Side-chain substitutions in a minibinder against a demethylase

The target is a demethylase, or possibly one domain of it.

Target sequence: MAKKVDNEKGFLVIEVLGAELSAKAGGYGICDYCNTPAEKGYYIAVLNQWYCPKCYDEFCKRAKYYQEDTGTEKRNYEFYSKLLGV

Starting minibinder sequence: NNLLKKLLKKKKLKKKLKKKLLKKLKKGGSSREKIAERIVKFMMKNSNEEMTIEDVTDVIASVLMDYKGISRQMAYMFIDEHSDRFKILKNYVN

All structures here are computer models, and every effect on binding is predicted from them rather than measured.

The first design makes the substitution Tyr76Met in the binder's fourth helix, and predicted affinity rises. Both side chains lie against target Tyr66, while binder Ser71 loses a contact with target Asp69. Flexible methionine may settle against the ring more easily than a second ring does. This design becomes the parent, the best so far and the basis for further substitutions.

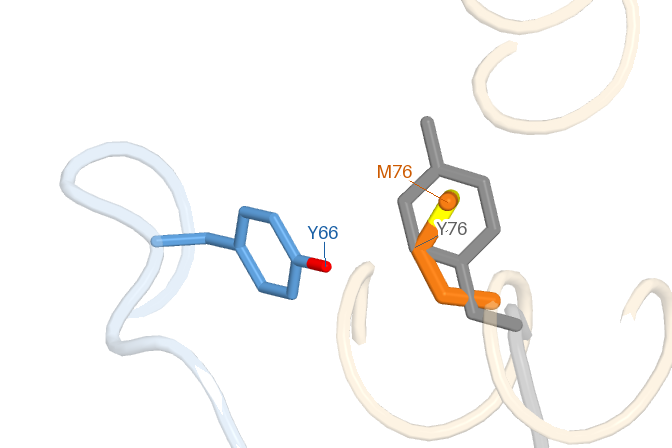
Binder Tyr76Met beside target Tyr66, with the old side chain in gray, the new one in orange and the target in blue. Each close-up shows one of several predicted models, with close polar atoms joined by dashes; some don't hold up in repeat predictions, and the text doesn't count them.

Gln73Tyr, in the same helix, is predicted to diminish binding greatly. The parent's glutamine sits among target Val46, Leu47, Phe59 and Tyr66 and hydrogen-bonds to the backbone of target Lys64. With tyrosine, no reliable bound arrangement emerges, possibly because the ring is too large for this pocket. Glutamine stays.

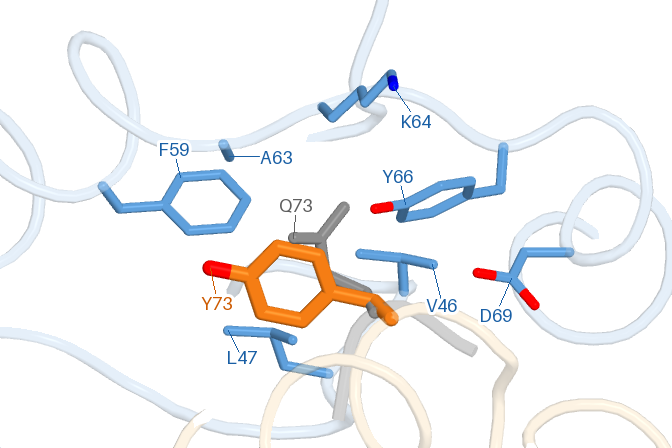
Binder Gln73Tyr among target residues including Val46, Leu47, Phe59 and Tyr66.

Asn48Pro, in a binder loop, leaves predicted affinity about the same. Neither residue makes a lasting contact with the target, and the loop apparently accepts proline's restricted backbone. The parent is unchanged.

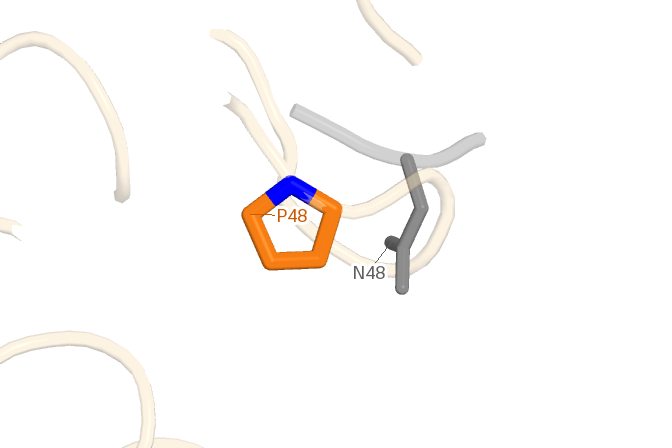
Binder Asn48Pro, with no target residue near enough to be drawn.

For Arg72Tyr, at the start of the fourth helix, the predicted effect is strongly negative. Binder Arg72 rests against target Tyr66 and Glu68, forms a salt bridge with that glutamate, and hydrogen-bonds through its backbone to target Asp69. The tyrosine design cannot be placed on the target with confidence. A neutral ring probably replaces neither the charge nor the flexible reach of arginine, which is retained.

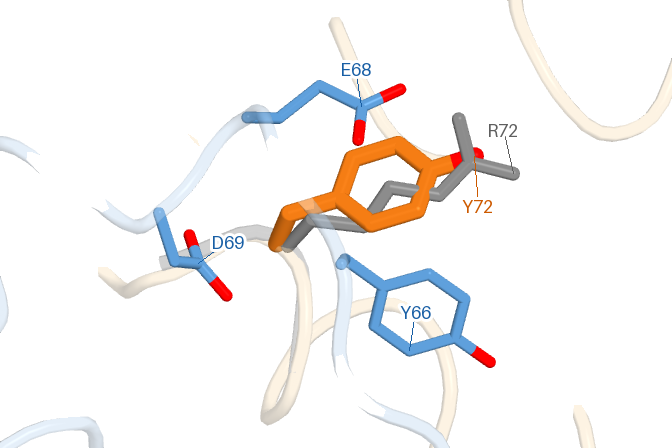
Binder Arg72Tyr with target Tyr66, Glu68 and Asp69.

The next design combines Ser47Val with Gln73Val and is a better predicted binder. Binder position 47, in a loop, has no persistent target contact before or after. Binder Val73 keeps the contacts with target Val46 and Tyr66 and the backbone hydrogen bond to target Asp69. It gives up target Leu47, Phe59 and Lys64 and meets target Ala63. Farther along, binder Met77 moves from target Tyr33 and Leu47 to target Phe59, and binder Glu81 now touches and hydrogen-bonds to target Tyr33.

A compact residue at position 73 may let the helix seat more favorably, although the gain cannot be assigned to either substitution alone. Both pass into the new parent.

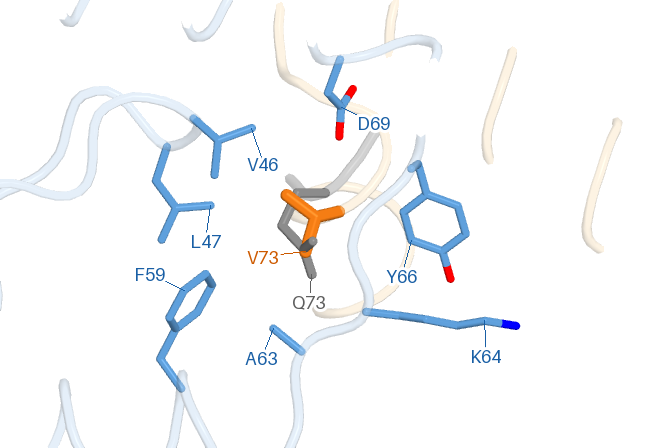
Binder Gln73Val among target residues including Val46, Ala63, Tyr66 and Asp69.

With Val73Glu, predicted affinity falls sharply. Valine's contacts with target Val46, Ala63 and Tyr66 give way to a complex with no dependable geometry. Since the similarly sized glutamine fits here, charge is the likelier cause: a carboxylate would enter a largely nonpolar pocket beside the target's acidic Asp69. The parent keeps valine.

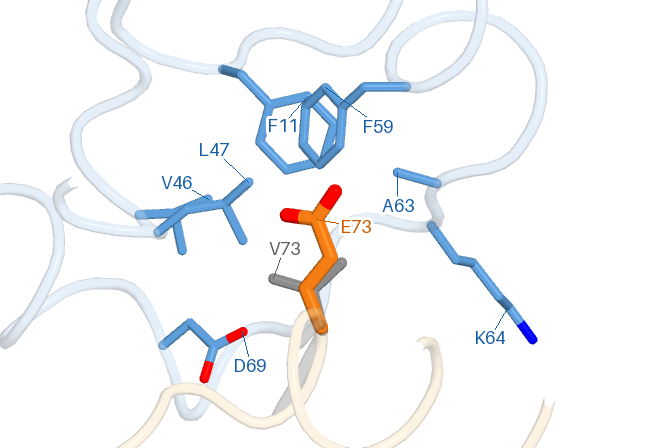
Binder Val73Glu, overlaid on the parent's pose, with target residues including Val46, Leu47, Phe59 and Asp69.

Asp80Glu, farther along the fourth helix, is predicted to be tolerated, with little change in binding. Either acid forms a salt bridge with target Arg62, whose long side chain can presumably adjust to the extra methylene group. The substitution is not carried forward.

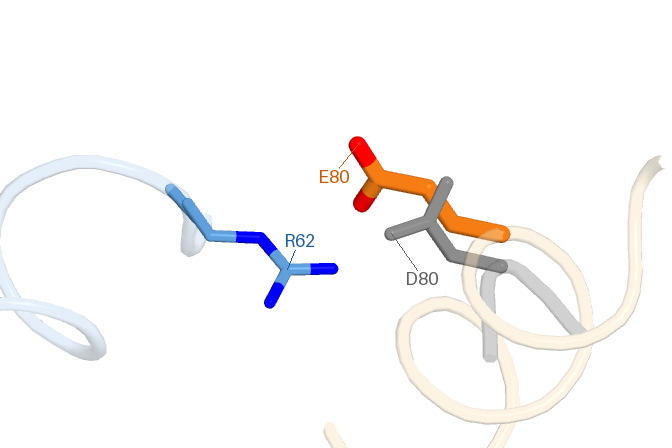
Binder Asp80Glu beside target Arg62.

In the third helix, Met65Lys has an essentially neutral predicted effect. Methionine lies against target Glu68, and lysine turns that contact into a salt bridge. The new attraction may be offset by the cost of drawing charged groups out of water, as often happens at protein surfaces. The parent retains methionine.

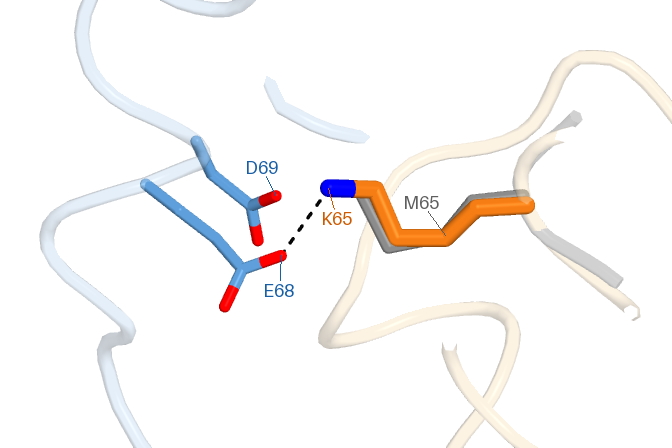
Binder Met65Lys with target Glu68 and Asp69.

Val73Thr gives about as good a predicted binder as the parent. Threonine exchanges valine's contacts with target Ala63 and Tyr66 for target Phe11, Leu47 and Phe59, and adds hydrogen bonds to target Asp69 and the backbone of target Lys64. It shares valine's size and branching, and its new bonds may only repay the cost of burying a hydroxyl group. Valine remains in place.

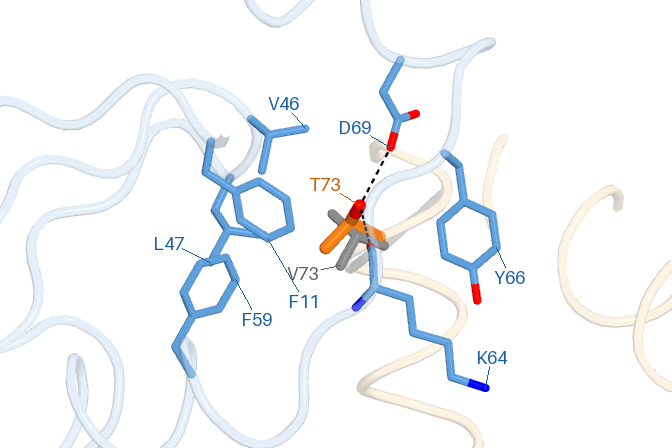
Binder Val73Thr among target residues including Phe11, Val46, Leu47, Phe59, Lys64 and Asp69.

Arg72Ala is predicted to be severely damaging. The modelled binder no longer has a well-defined position on the target. Alanine could still offer a backbone hydrogen bond to target Asp69, but it cannot pair with target Glu68 or extend along target Tyr66. Together with the tyrosine result, this suggests that the arginine side chain itself is needed, and the parent keeps it.

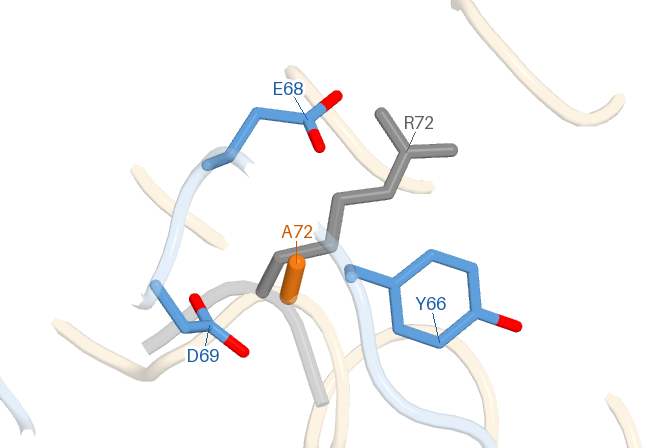
Binder Arg72Ala with target Tyr66, Glu68 and Asp69.

Pairing Arg72Glu with Asp80Trp produces a far poorer predicted binder. The parent's residues form salt bridges with target Glu68 and Arg62, respectively, whereas this design yields no trustworthy complex. Glutamate would face a like charge, and tryptophan would replace an acid with a bulky neutral ring. Their effects cannot be separated, though the earlier designs suggest that losing the arginine could suffice. Neither is kept.

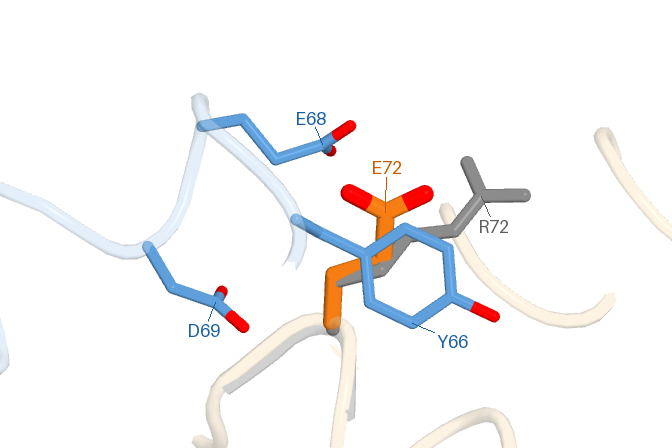
Binder Arg72Glu, overlaid on the parent's pose, with target Tyr66, Glu68 and Asp69.

When Ser71Phe and Met76Phe are introduced together, predicted affinity falls steeply. Binder Ser71, in the loop before the fourth helix, touches target Val46 and hydrogen-bonds to its backbone, while binder Met76 lies against target Tyr66. With both phenylalanines, the binding mode becomes uncertain. Position 76 holds a ring in the starting design, so crowding at position 71 seems the likelier cause, but this design does not isolate it. The parent stands.

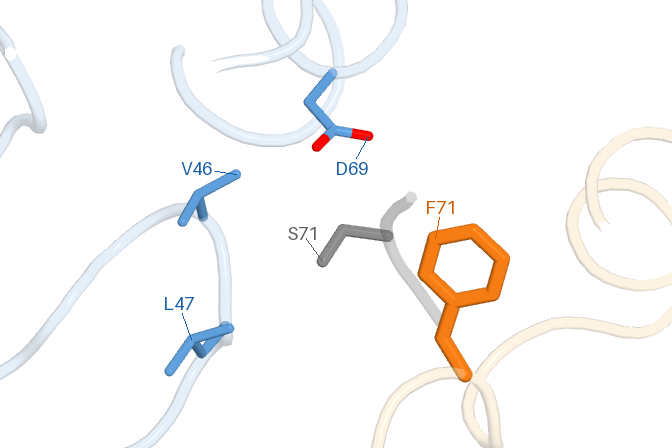
Binder Ser71Phe, overlaid on the parent's pose, with target Val46, Leu47 and Asp69.

Glu81Asp, in the fourth helix, is predicted to boost binding. Like glutamate, aspartate touches and hydrogen-bonds to target Tyr33 and forms a salt bridge with target Arg62. Nearby, binder Met77 gains a contact with the same arginine. The shorter acid may draw the helix closer, or have less flexibility to lose on binding. This design becomes the parent.

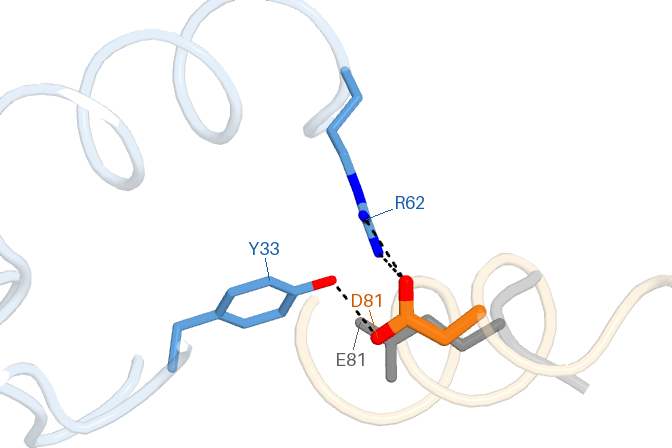
Binder Glu81Asp with target Tyr33 and Arg62.

The predicted effect of Met77Gln is negative. Methionine lies against target Phe59 and Arg62. Glutamine keeps the arginine contact, trades target Phe59 for Tyr33, and hydrogen-bonds to target Tyr51 and, through its backbone, to target Arg62. Binder Val73 also shifts from target Ala63 to Phe59. The added hydrogen bonds apparently do not make up for methionine's nonpolar packing, and the substitution is dropped.

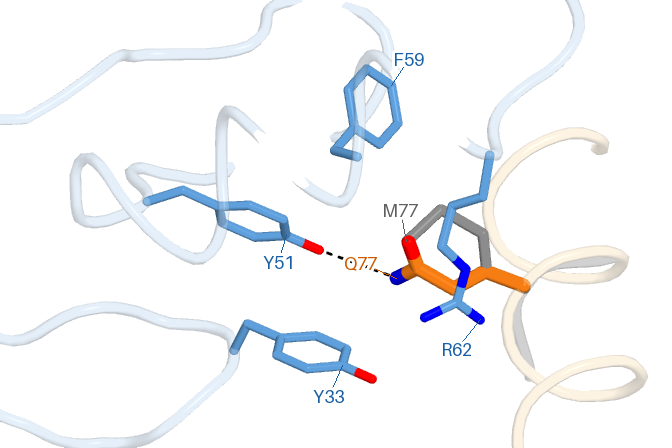
Binder Met77Gln with target Tyr33, Tyr51, Phe59 and Arg62.

Asp80Val is predicted to diminish binding greatly. Aspartate's salt bridge with target Arg62 disappears, and valine only grazes that residue. The binder shifts on the target, and its Asp81 no longer rests against target Tyr33. Because glutamate is tolerated at position 80, the negative charge seems to matter more than the exact length. Aspartate stays.

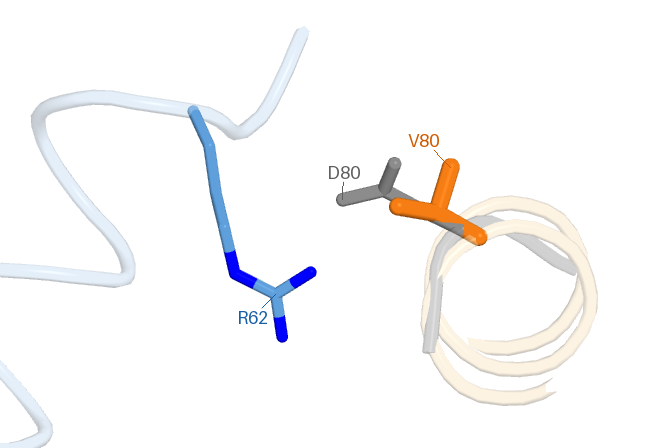
Binder Asp80Val beside target Arg62.

A design carrying both Met65Leu and Met77Gln is a much poorer predicted binder than the parent. Binder Gln77 again leaves target Phe59, touches target Tyr33 and Arg62 and hydrogen-bonds to target Tyr51, this time without the backbone bond to the arginine. Binder Val73 again picks up target Phe59. At position 65, methionine only brushes target Glu68 and Asp69, and leucine makes no lasting contact. The loss exceeds that for Met77Gln alone, suggesting an added cost from leucine that such faint contacts do not explain. Neither substitution is adopted.

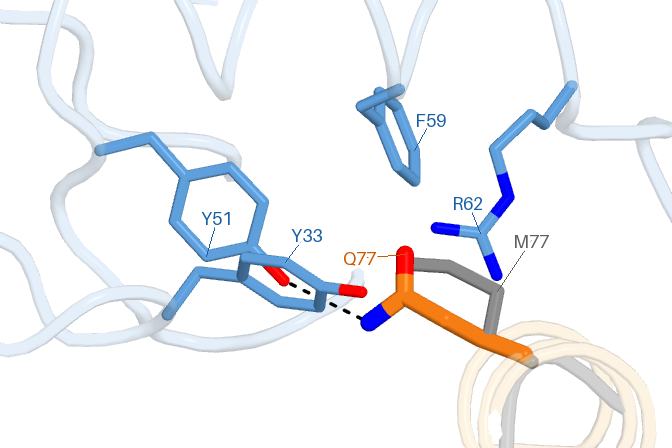
Binder Met77Gln in the doubly substituted design, with target Tyr33, Tyr51, Phe59 and Arg62.

Ser71Trp has a strongly negative predicted effect. Serine's close contact with target Val46 is replaced by a model in which the binder cannot be reliably positioned. Tryptophan removes the hydroxyl group available to bond with the target backbone, and its ring probably has no room there. This supports the suspicion about phenylalanine at the same position. The parent keeps serine.

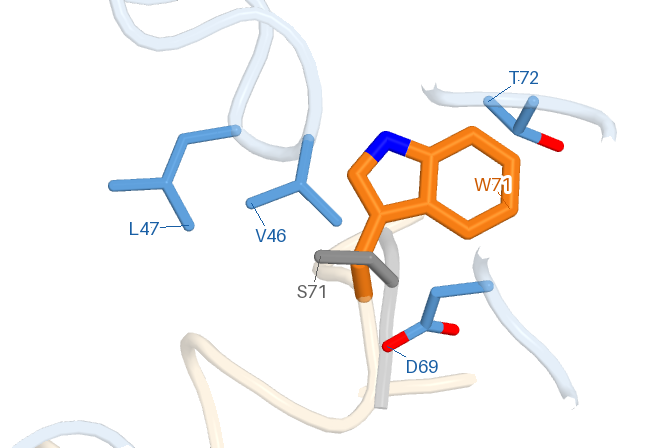
Binder Ser71Trp with target Val46, Leu47, Asp69 and Thr72.

The best design overall carries Ser47Val, Gln73Val, Tyr76Met and Glu81Asp. It is a far better predicted binder than the starting design, and its interface is modelled with confidence.

Final minibinder sequence: NNLLKKLLKKKKLKKKLKKKLLKKLKKGGSSREKIAERIVKFMMKNVNEEMTIEDVTDVIASVLMDYKGISRVMAMMFIDDHSDRFKILKNYVN

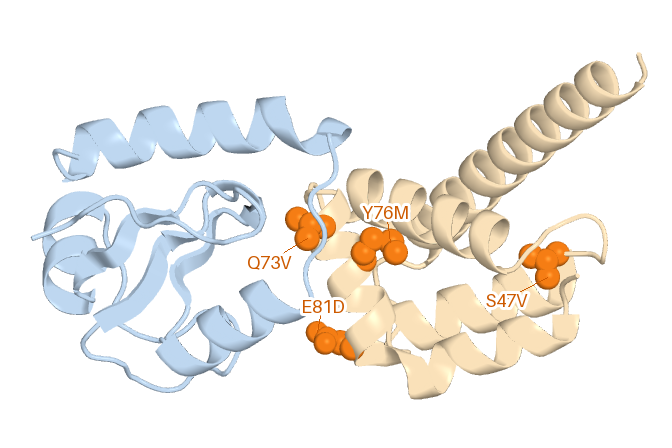
The whole final complex, with the target in pale blue, the binder in pale orange and the side chains that differ from the start as orange spheres.

Against this target, the predictions favor an interface carried by the binder's fourth helix and the loop residue just before it. At one end, they favor a small serine at position 71, bonded to the backbone of target Val46, and arginine at 72, paired with target Glu68. The middle is mostly nonpolar: compact valine or threonine at 73, methionine at 76 against target Tyr66, and methionine at 77 against target Phe59 and Arg62. Binder Met74 covers target Leu47 and Gln49, though no design tests an alternative. At the other end, they favor acids facing target Arg62, with either aspartate or glutamate at 80 and preferably aspartate at 81, which also bonds to target Tyr33.

The predictions disfavor bulky rings at binder positions 71 and 73, a negative charge at 73, polar glutamine at 77, and loss of the charge at 72 or 80. Extra hydrogen bonds or salt bridges do not by themselves raise predicted affinity. The favored binder keeps a closely fitting nonpolar center, with a positive charge facing target Glu68 on one side and negative charges facing target Arg62 on the other.